The target is RsmD, a 16S rRNA (guanine(966)-N(2))-methyltransferase from a bacterium of the FCB group.

Target sequence: MARNPQLDATNPNRDTFLSKSTPTQGLAVRIVTGTYRGRQIPSGQRLRQIRLTSTRLKEAVFSMLGPNLKGRTFLDLCAGSGQMGLEALSRGASVELNEPDHRRRRQIRSLLYQWRAGVAGLHSVKAQHLIPQLVAAGRRFDIVYVDPPYHARYCGAPLLLGLIEALGGSPLFNDEGLLFVQHQIDLDVPEQSGHLALTQQRTYGNTTLSIYRHLIP

The site includes a helical stretch rich in positive charge (H102, R105, R106, R109, Y113), a strand carrying H123, and a less charged helical patch (L130, Q133, L134, A136, A137). The binder is a 63-residue minibinder.

Starting sequence: MSWEIYISEEDWKDYVELAVKYFKENGLEPTLESVKEKLKEMIPEYYLNKEVALKFVKEELKK

Folding the sequences together gives this model.
Amino acid sequence: MARNPQLDATNPNRDTFLSKSTPTQGLAVRIVTGTYRGRQIPSGQRLRQIRLTSTRLKEAVFSMLGPNLKGRTFLDLCAGSGQMGLEALSRGASVELNEPDHRRRRQIRSLLYQWRAGVAGLHSVKAQHLIPQLVAAGRRFDIVYVDPPYHARYCGAPLLLGLIEALGGSPLFNDEGLLFVQHQIDLDVPEQSGHLALTQQRTYGNTTLSIYRHLIP
Amino acid sequence: MSWEIYISEEDWKDYVELAVKYFKENGLEPTLESVKEKLKEMIPEYYLNKEVALKFVKEELKK
């Protein structure tokens, strides 16, 4: 079991931020396709097994989405290092990223400056609070990616489940929109949430990628 | 009630530092006006936070 990247047994804030918040000590991950192909993103993750799982997940997501996302909108709701949202940006998507940790946001901002790139938003609030803000701002997305810290909780339950519920009940998706959820294999996610229906699951080690499709009434 | 998306003070400092750095790297003297124009290019929500931005621009230009 690849537990070290979560480091959840020591300190949720330090565990989460140590695995992603000290990028200068970890190995970098690389943008695979598009305008910024070959650019490196400091990951902060030092364990090879965890990096391999992360790489497989990114490859799976973007194999499904394809090499060209021009005209598509992408939300990276729990961005971390930004690797999912920045890959989408490289493939031409209009991207919004959200990361509550200032150090991680500063790193993302520095990368964007170095790449002479821009995003449609770089948000700094907890994911559960961003959703209603995006709704109020009239934002809609073709693709939403959700990978909160595994042990994050909200109102006494895993944060991830609250996020799926909030997203499913929200108007944030364009027609045929997709929700990608990354979670521990042991967490049961709902088969349906509001307008979202679970259509696929793929497992990589102890991590599951669950894919919801926006229902069209 | 404020449902608007805003930029935190920490993030304003980061953006201003980068905007000032842009001018210095290009051999230009950053000014209040030039940095404010650069910030408008960098930040989609600039107009919602003009007074906060001004504070941080002035602080950075003193360095």

All structures and binding effects here are computed, not observed. Each mutant carries replacements in the binder and is compared with the parent, the best design up to that point.

## Mutant 1: E25F

What is modeled here is E25F, and it appears to impair binding greatly. In the parent, E25 on the binder's first helix hydrogen-bonds to target Y113. Phenylalanine cannot make that bond, which may explain why the mutant has no reliable placement on the target.

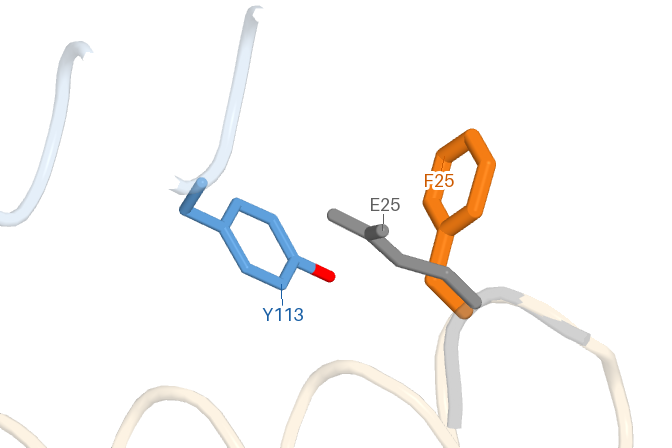
E25F overlaid on the parent's pose beside target Y113, with the old side chain gray, the new one orange and target residues blue. Dashes in these pictures mark polar contacts in a single prediction; the text counts only contacts that most of the models share.

## Mutant 2: I5E

What happens to predicted binding with I5E is that it goes down. The binder's loop residue I5 rests against target H123, whereas glutamate finds no lasting partner, and binder D11 also loses its packing against target R105. A charged side chain probably suits this partly nonpolar surface poorly.

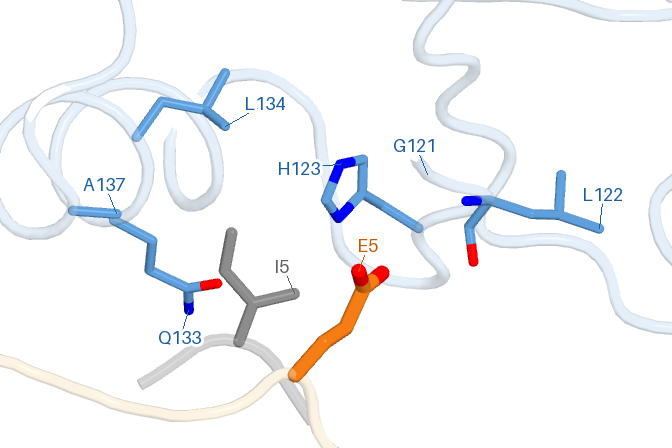
I5E near target H123, Q133, L134 and A137.

## Mutant 3: L18K and K21H

Predicted binding after L18K and K21H is far worse than the parent's. On the first helix, L18 lies against target R109 and Y113, and K21 against Y113. The mutant does not dock convincingly. Lysine at 18 could be repelled by R109, but either replacement may be responsible.

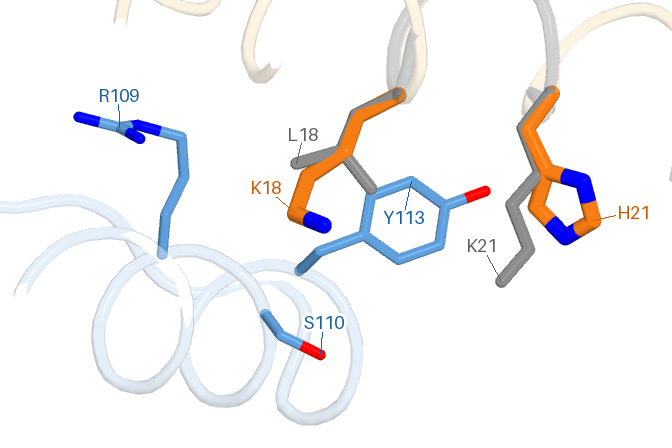
L18K and K21H overlaid on the parent's pose near target R109 and Y113.

## Mutant 4: Y15F and L18A

Modeling Y15F with L18A suggests a large loss of binding, with no dependable pose. Binder Y15 and L18 both lean on target R109. Phenylalanine keeps the ring but drops the hydroxyl, while alanine removes most of the surface that also meets target Y113. Lost packing is a plausible cause.

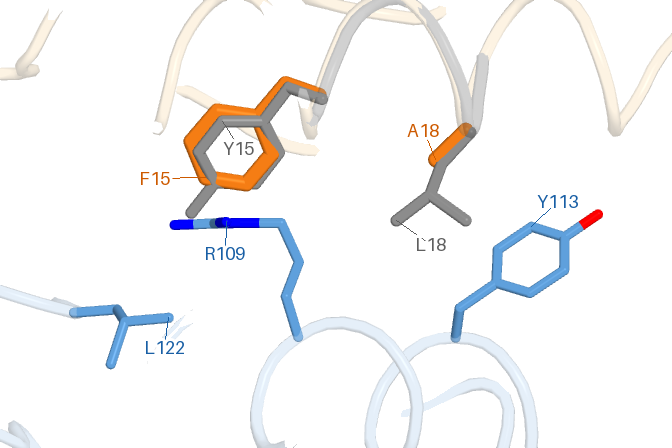
Y15F and L18A overlaid on the parent's pose near target R109 and Y113.

## Mutant 5: L18A and E25H

With L18A and E25H, computed binding falls steeply, and the binder's placement becomes uncertain. Both replacements alter partners of target Y113: the leucine beside its ring and the glutamate hydrogen-bonded to it. That tyrosine may be an anchor, although the two effects cannot be separated.

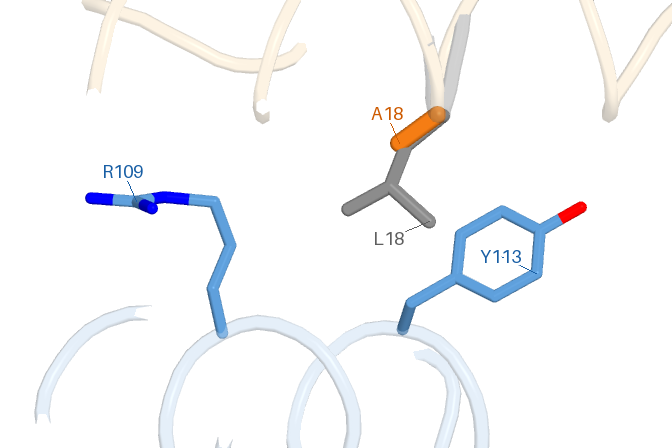
L18A overlaid on the parent's pose near target R109 and Y113.

## Mutant 6: D11E and Y15W

Binding after D11E and Y15W is predicted to be much weaker than the parent's, and no trustworthy pose emerges. Binder D11 forms salt bridges with target R105 and R109, and Y15 lies against R109. The replacements preserve charge and aromatic character but add size, suggesting little spare room around these arginines.

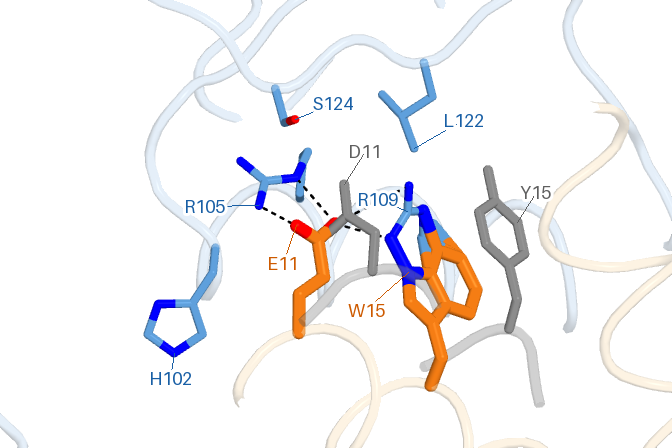
D11E and Y15W near target R105 and R109.

## Mutant 7: D14E and E17Q

The model of D14E with E17Q points to severely impaired binding, without a clear docking position. Binder D14 hydrogen-bonds to target H102 and forms salt bridges with R106 and R109, while E17 also pairs with R106. Lengthening one acid and neutralizing the other probably upsets this network.

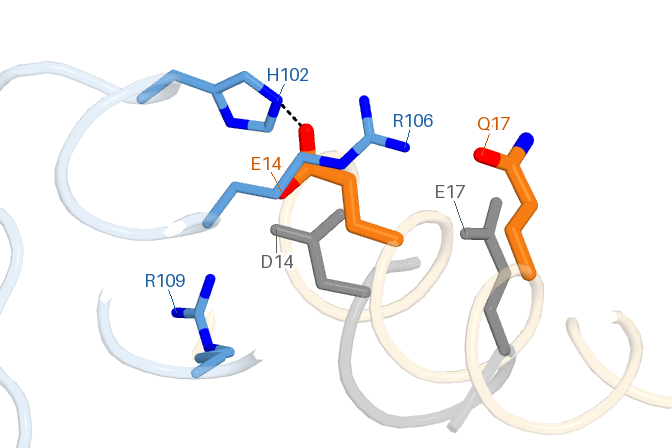
D14E and E17Q near target H102, R106 and R109.

## Mutant 8: I5F

With I5F, predicted binding goes up. Isoleucine reaches only target H123, but phenylalanine also meets Q133, L134 and A137, and binder W3 gains contact with A137. The larger, flat ring seems to fill the space between the target's strand and helix. This mutant becomes the parent.

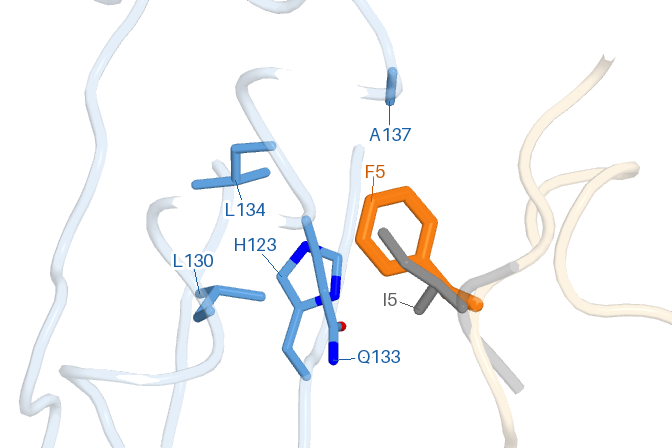
I5F among target H123, L130, Q133, L134 and A137, with the old binder overlaid on the new pose.

## Mutant 9: F5W and P44F

Computed binding after F5W and P44F is far below the parent's, with no credible pose. Binder F5 is already nestled between target H123 and L134, and the loop residue P44 grazes target V119, A120 and G121. Tryptophan may be too bulky, or replacing the rigid proline may distort its loop.

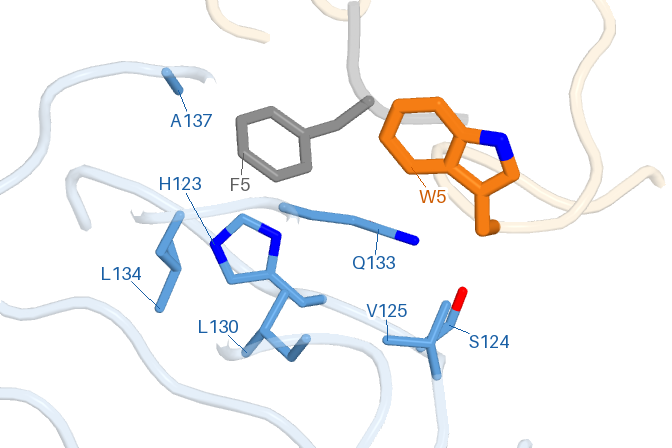
F5W overlaid on the parent's pose near target H123, Q133, L134 and A137.

## Mutant 10: W3Y and S8P

Modeled together, W3Y and S8P appear to enhance binding. Tyrosine keeps tryptophan's contacts with target Q133, A136 and A137. Binder S8 only brushes target R105, whereas proline settles against target S124 and may stiffen the loop before the first helix. Neither can be credited alone, and both are carried forward.

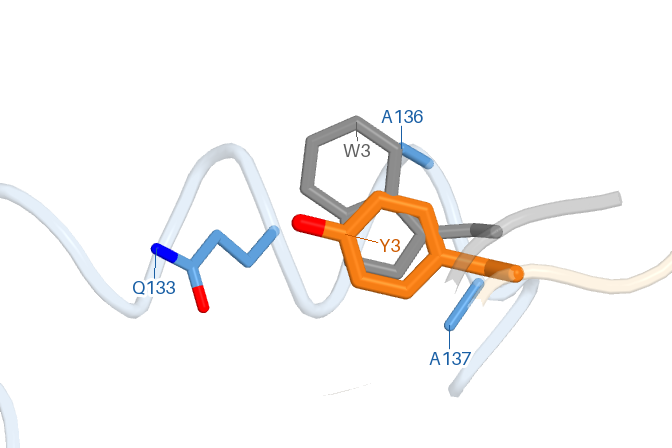
W3Y beside target Q133, A136 and A137.

## Mutant 11: K13E, L48G and L54E

With K13E, L48G and L54E, predicted binding rises. These positions lie in the binder's first helix, a loop and the third helix, and none holds a contact with the target before or after. Contacts therefore do not explain the gain, though added negative charge might suit the arginine-rich site. All three are kept.

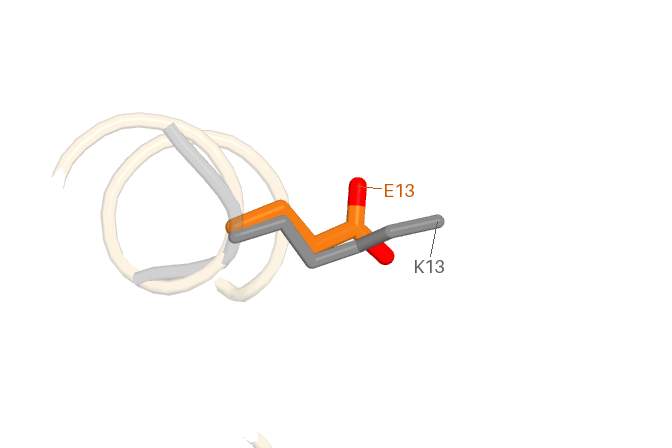
K13E, with no target residue close enough to show.

## Mutant 12: K36L and N49H

Binding after K36L and N49H is predicted to be better than the parent's. Neither position, in the second helix and a loop respectively, engages the target in either design. Binder F5 does gain contact with target R139, so the effect may be indirect. Both replacements join the parent.

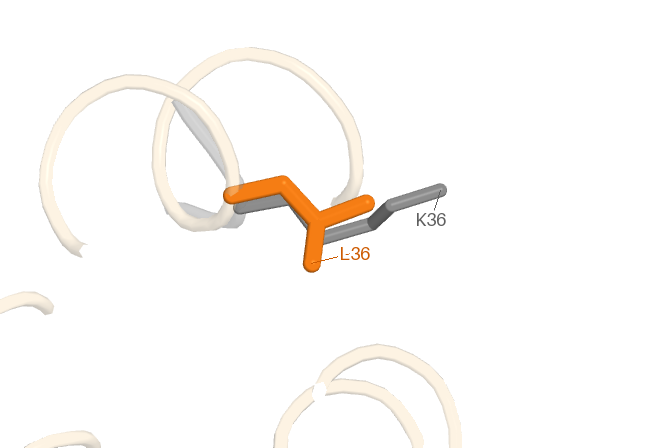
K36L, with no target residue close enough to show.

## Mutant 13: F5A

What is modeled next is F5A, and it appears to weaken binding. The parent's ring touches target H123, Q133, L134, A137 and R139, and alanine keeps none of these contacts. This single replacement supports the view that filling the space matters.

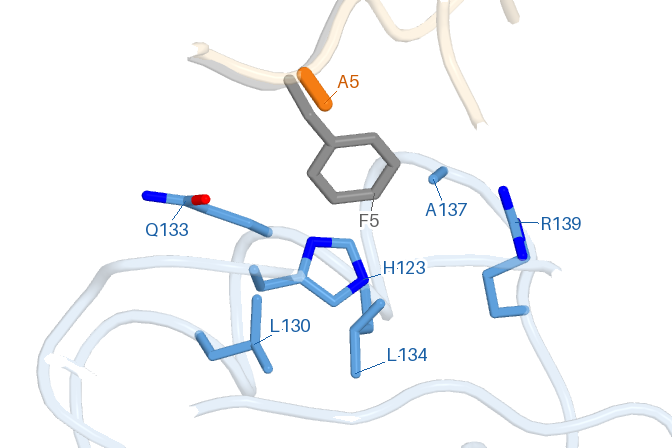
F5A near target H123, Q133, L134, A137 and R139.

## Mutant 14: Y15F and L18Q

With Y15F and L18Q, computed binding drops sharply, leaving no reliable pose. Glutamine puts a polar amide where leucine meets target R109 and Y113. Every mutant that replaces L18 fares badly, suggesting a need for nonpolar bulk, but each carries a second replacement, here the loss of Y15's hydroxyl.

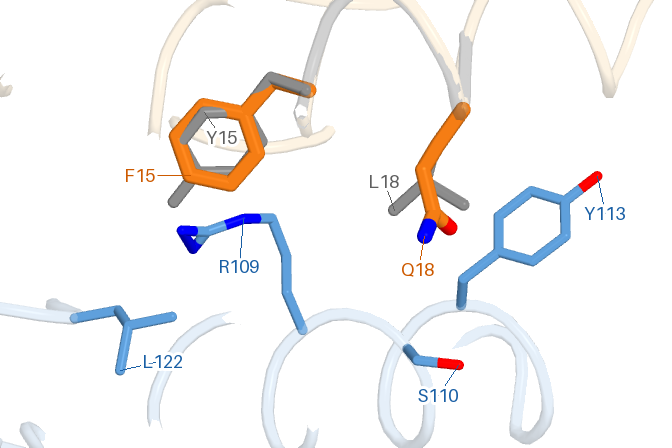
Y15F and L18Q overlaid on the parent's pose near target R109 and Y113.

## Mutant 15: E9D and E59K

Predicted binding after E9D and E59K is on par with the parent's. These positions, on the first and third helices, have no persistent target contact before or after. Binder F5 loses its contact with target R139, which suggests that this contact is dispensable. The parent is retained.

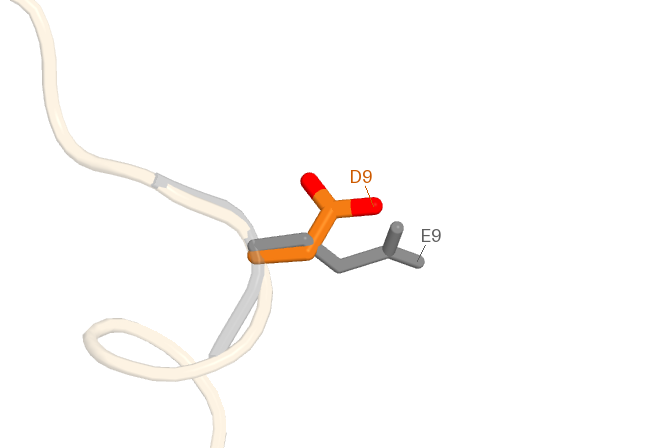
E9D, with no target residue close enough to show.

## Mutant 16: Y46F

Modeling Y46F leaves binding essentially unaffected. Neither tyrosine nor phenylalanine at this binder loop position stays in touch with the target, so the hydroxyl seems to contribute little. The replacement is not kept.

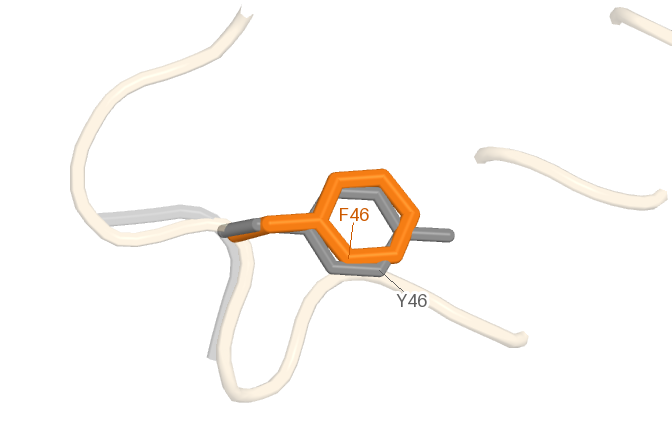
Y46F, with no target residue close enough to show.

## Mutant 17: F5N, E17I and P44I

With F5N, E17I and P44I, predicted binding goes far down. Asparagine only skims target H123, and binder Y3 loses target A136. Isoleucine at 17 gives up the salt bridge to target R106, while isoleucine at 44 keeps target V119 and A120 but loses G121. Several losses probably add up.

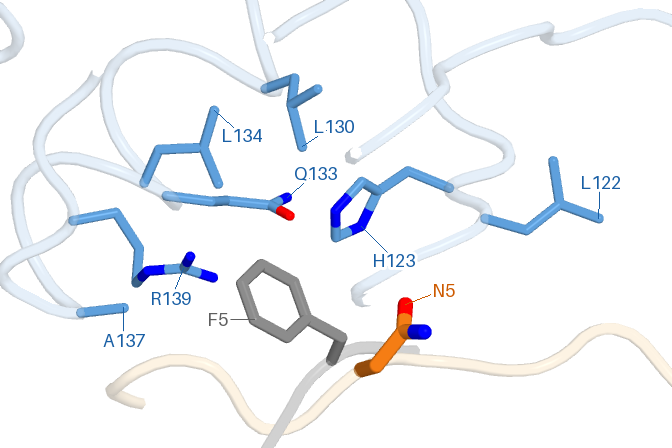
F5N near target H123, Q133, L134, A137 and R139.

## What the target wants

The best design is mutant 12, which carries W3Y, I5F, S8P, K13E, K36L, L48G, N49H and L54E. It is predicted to bind far better than the starting design, and its interface is modeled with confidence.

Final sequence: MSYEFYIPEEDWEDYVELAVKYFKENGLEPTLESVLEKLKEMIPEYYGHKEVAEKFVKEELKK

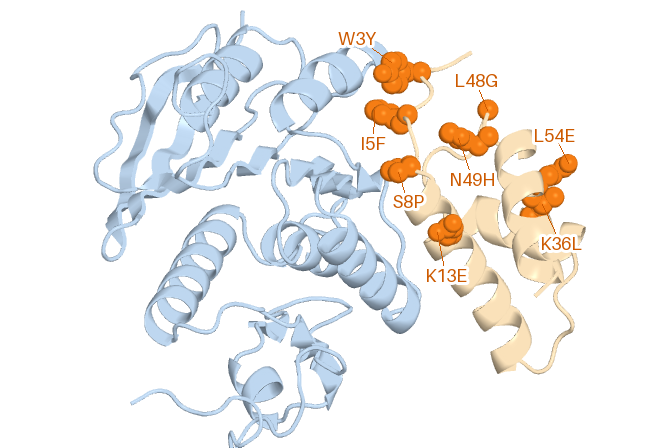
The final complex, with the target pale blue, the binder pale orange and side chains that differ from the start as orange spheres.

The predictions favor an acidic first helix facing the target's arginines: short aspartates at binder positions 11 and 14, together engaging R105, R106 and R109, and glutamate at 17 for R106. Beside them, binder Y15 and L18 cover target R109, while L18, K21, Y22 and E25 surround target Y113. E25 supplies a hydrogen bond there and a salt bridge to target R116.

Against target H123 and the helical patch, the predictions favor phenylalanine at binder position 5, the only gain traced to a single replacement, with an aromatic ring at 3. Binder P8 meets target S124, P44 lies along target V119 to G121, and E45 pairs with target R139.

The models argue against small or charged side chains at position 5 and against phenylalanine at 25. With less certainty, because the replacements come in combinations, they also disfavor asparagine or tryptophan at 5, longer acids at 11 and 14, a neutral residue at 17, and replacing Y15, L18 or P44. Positions away from the interface appear more tolerant and can even improve predicted binding.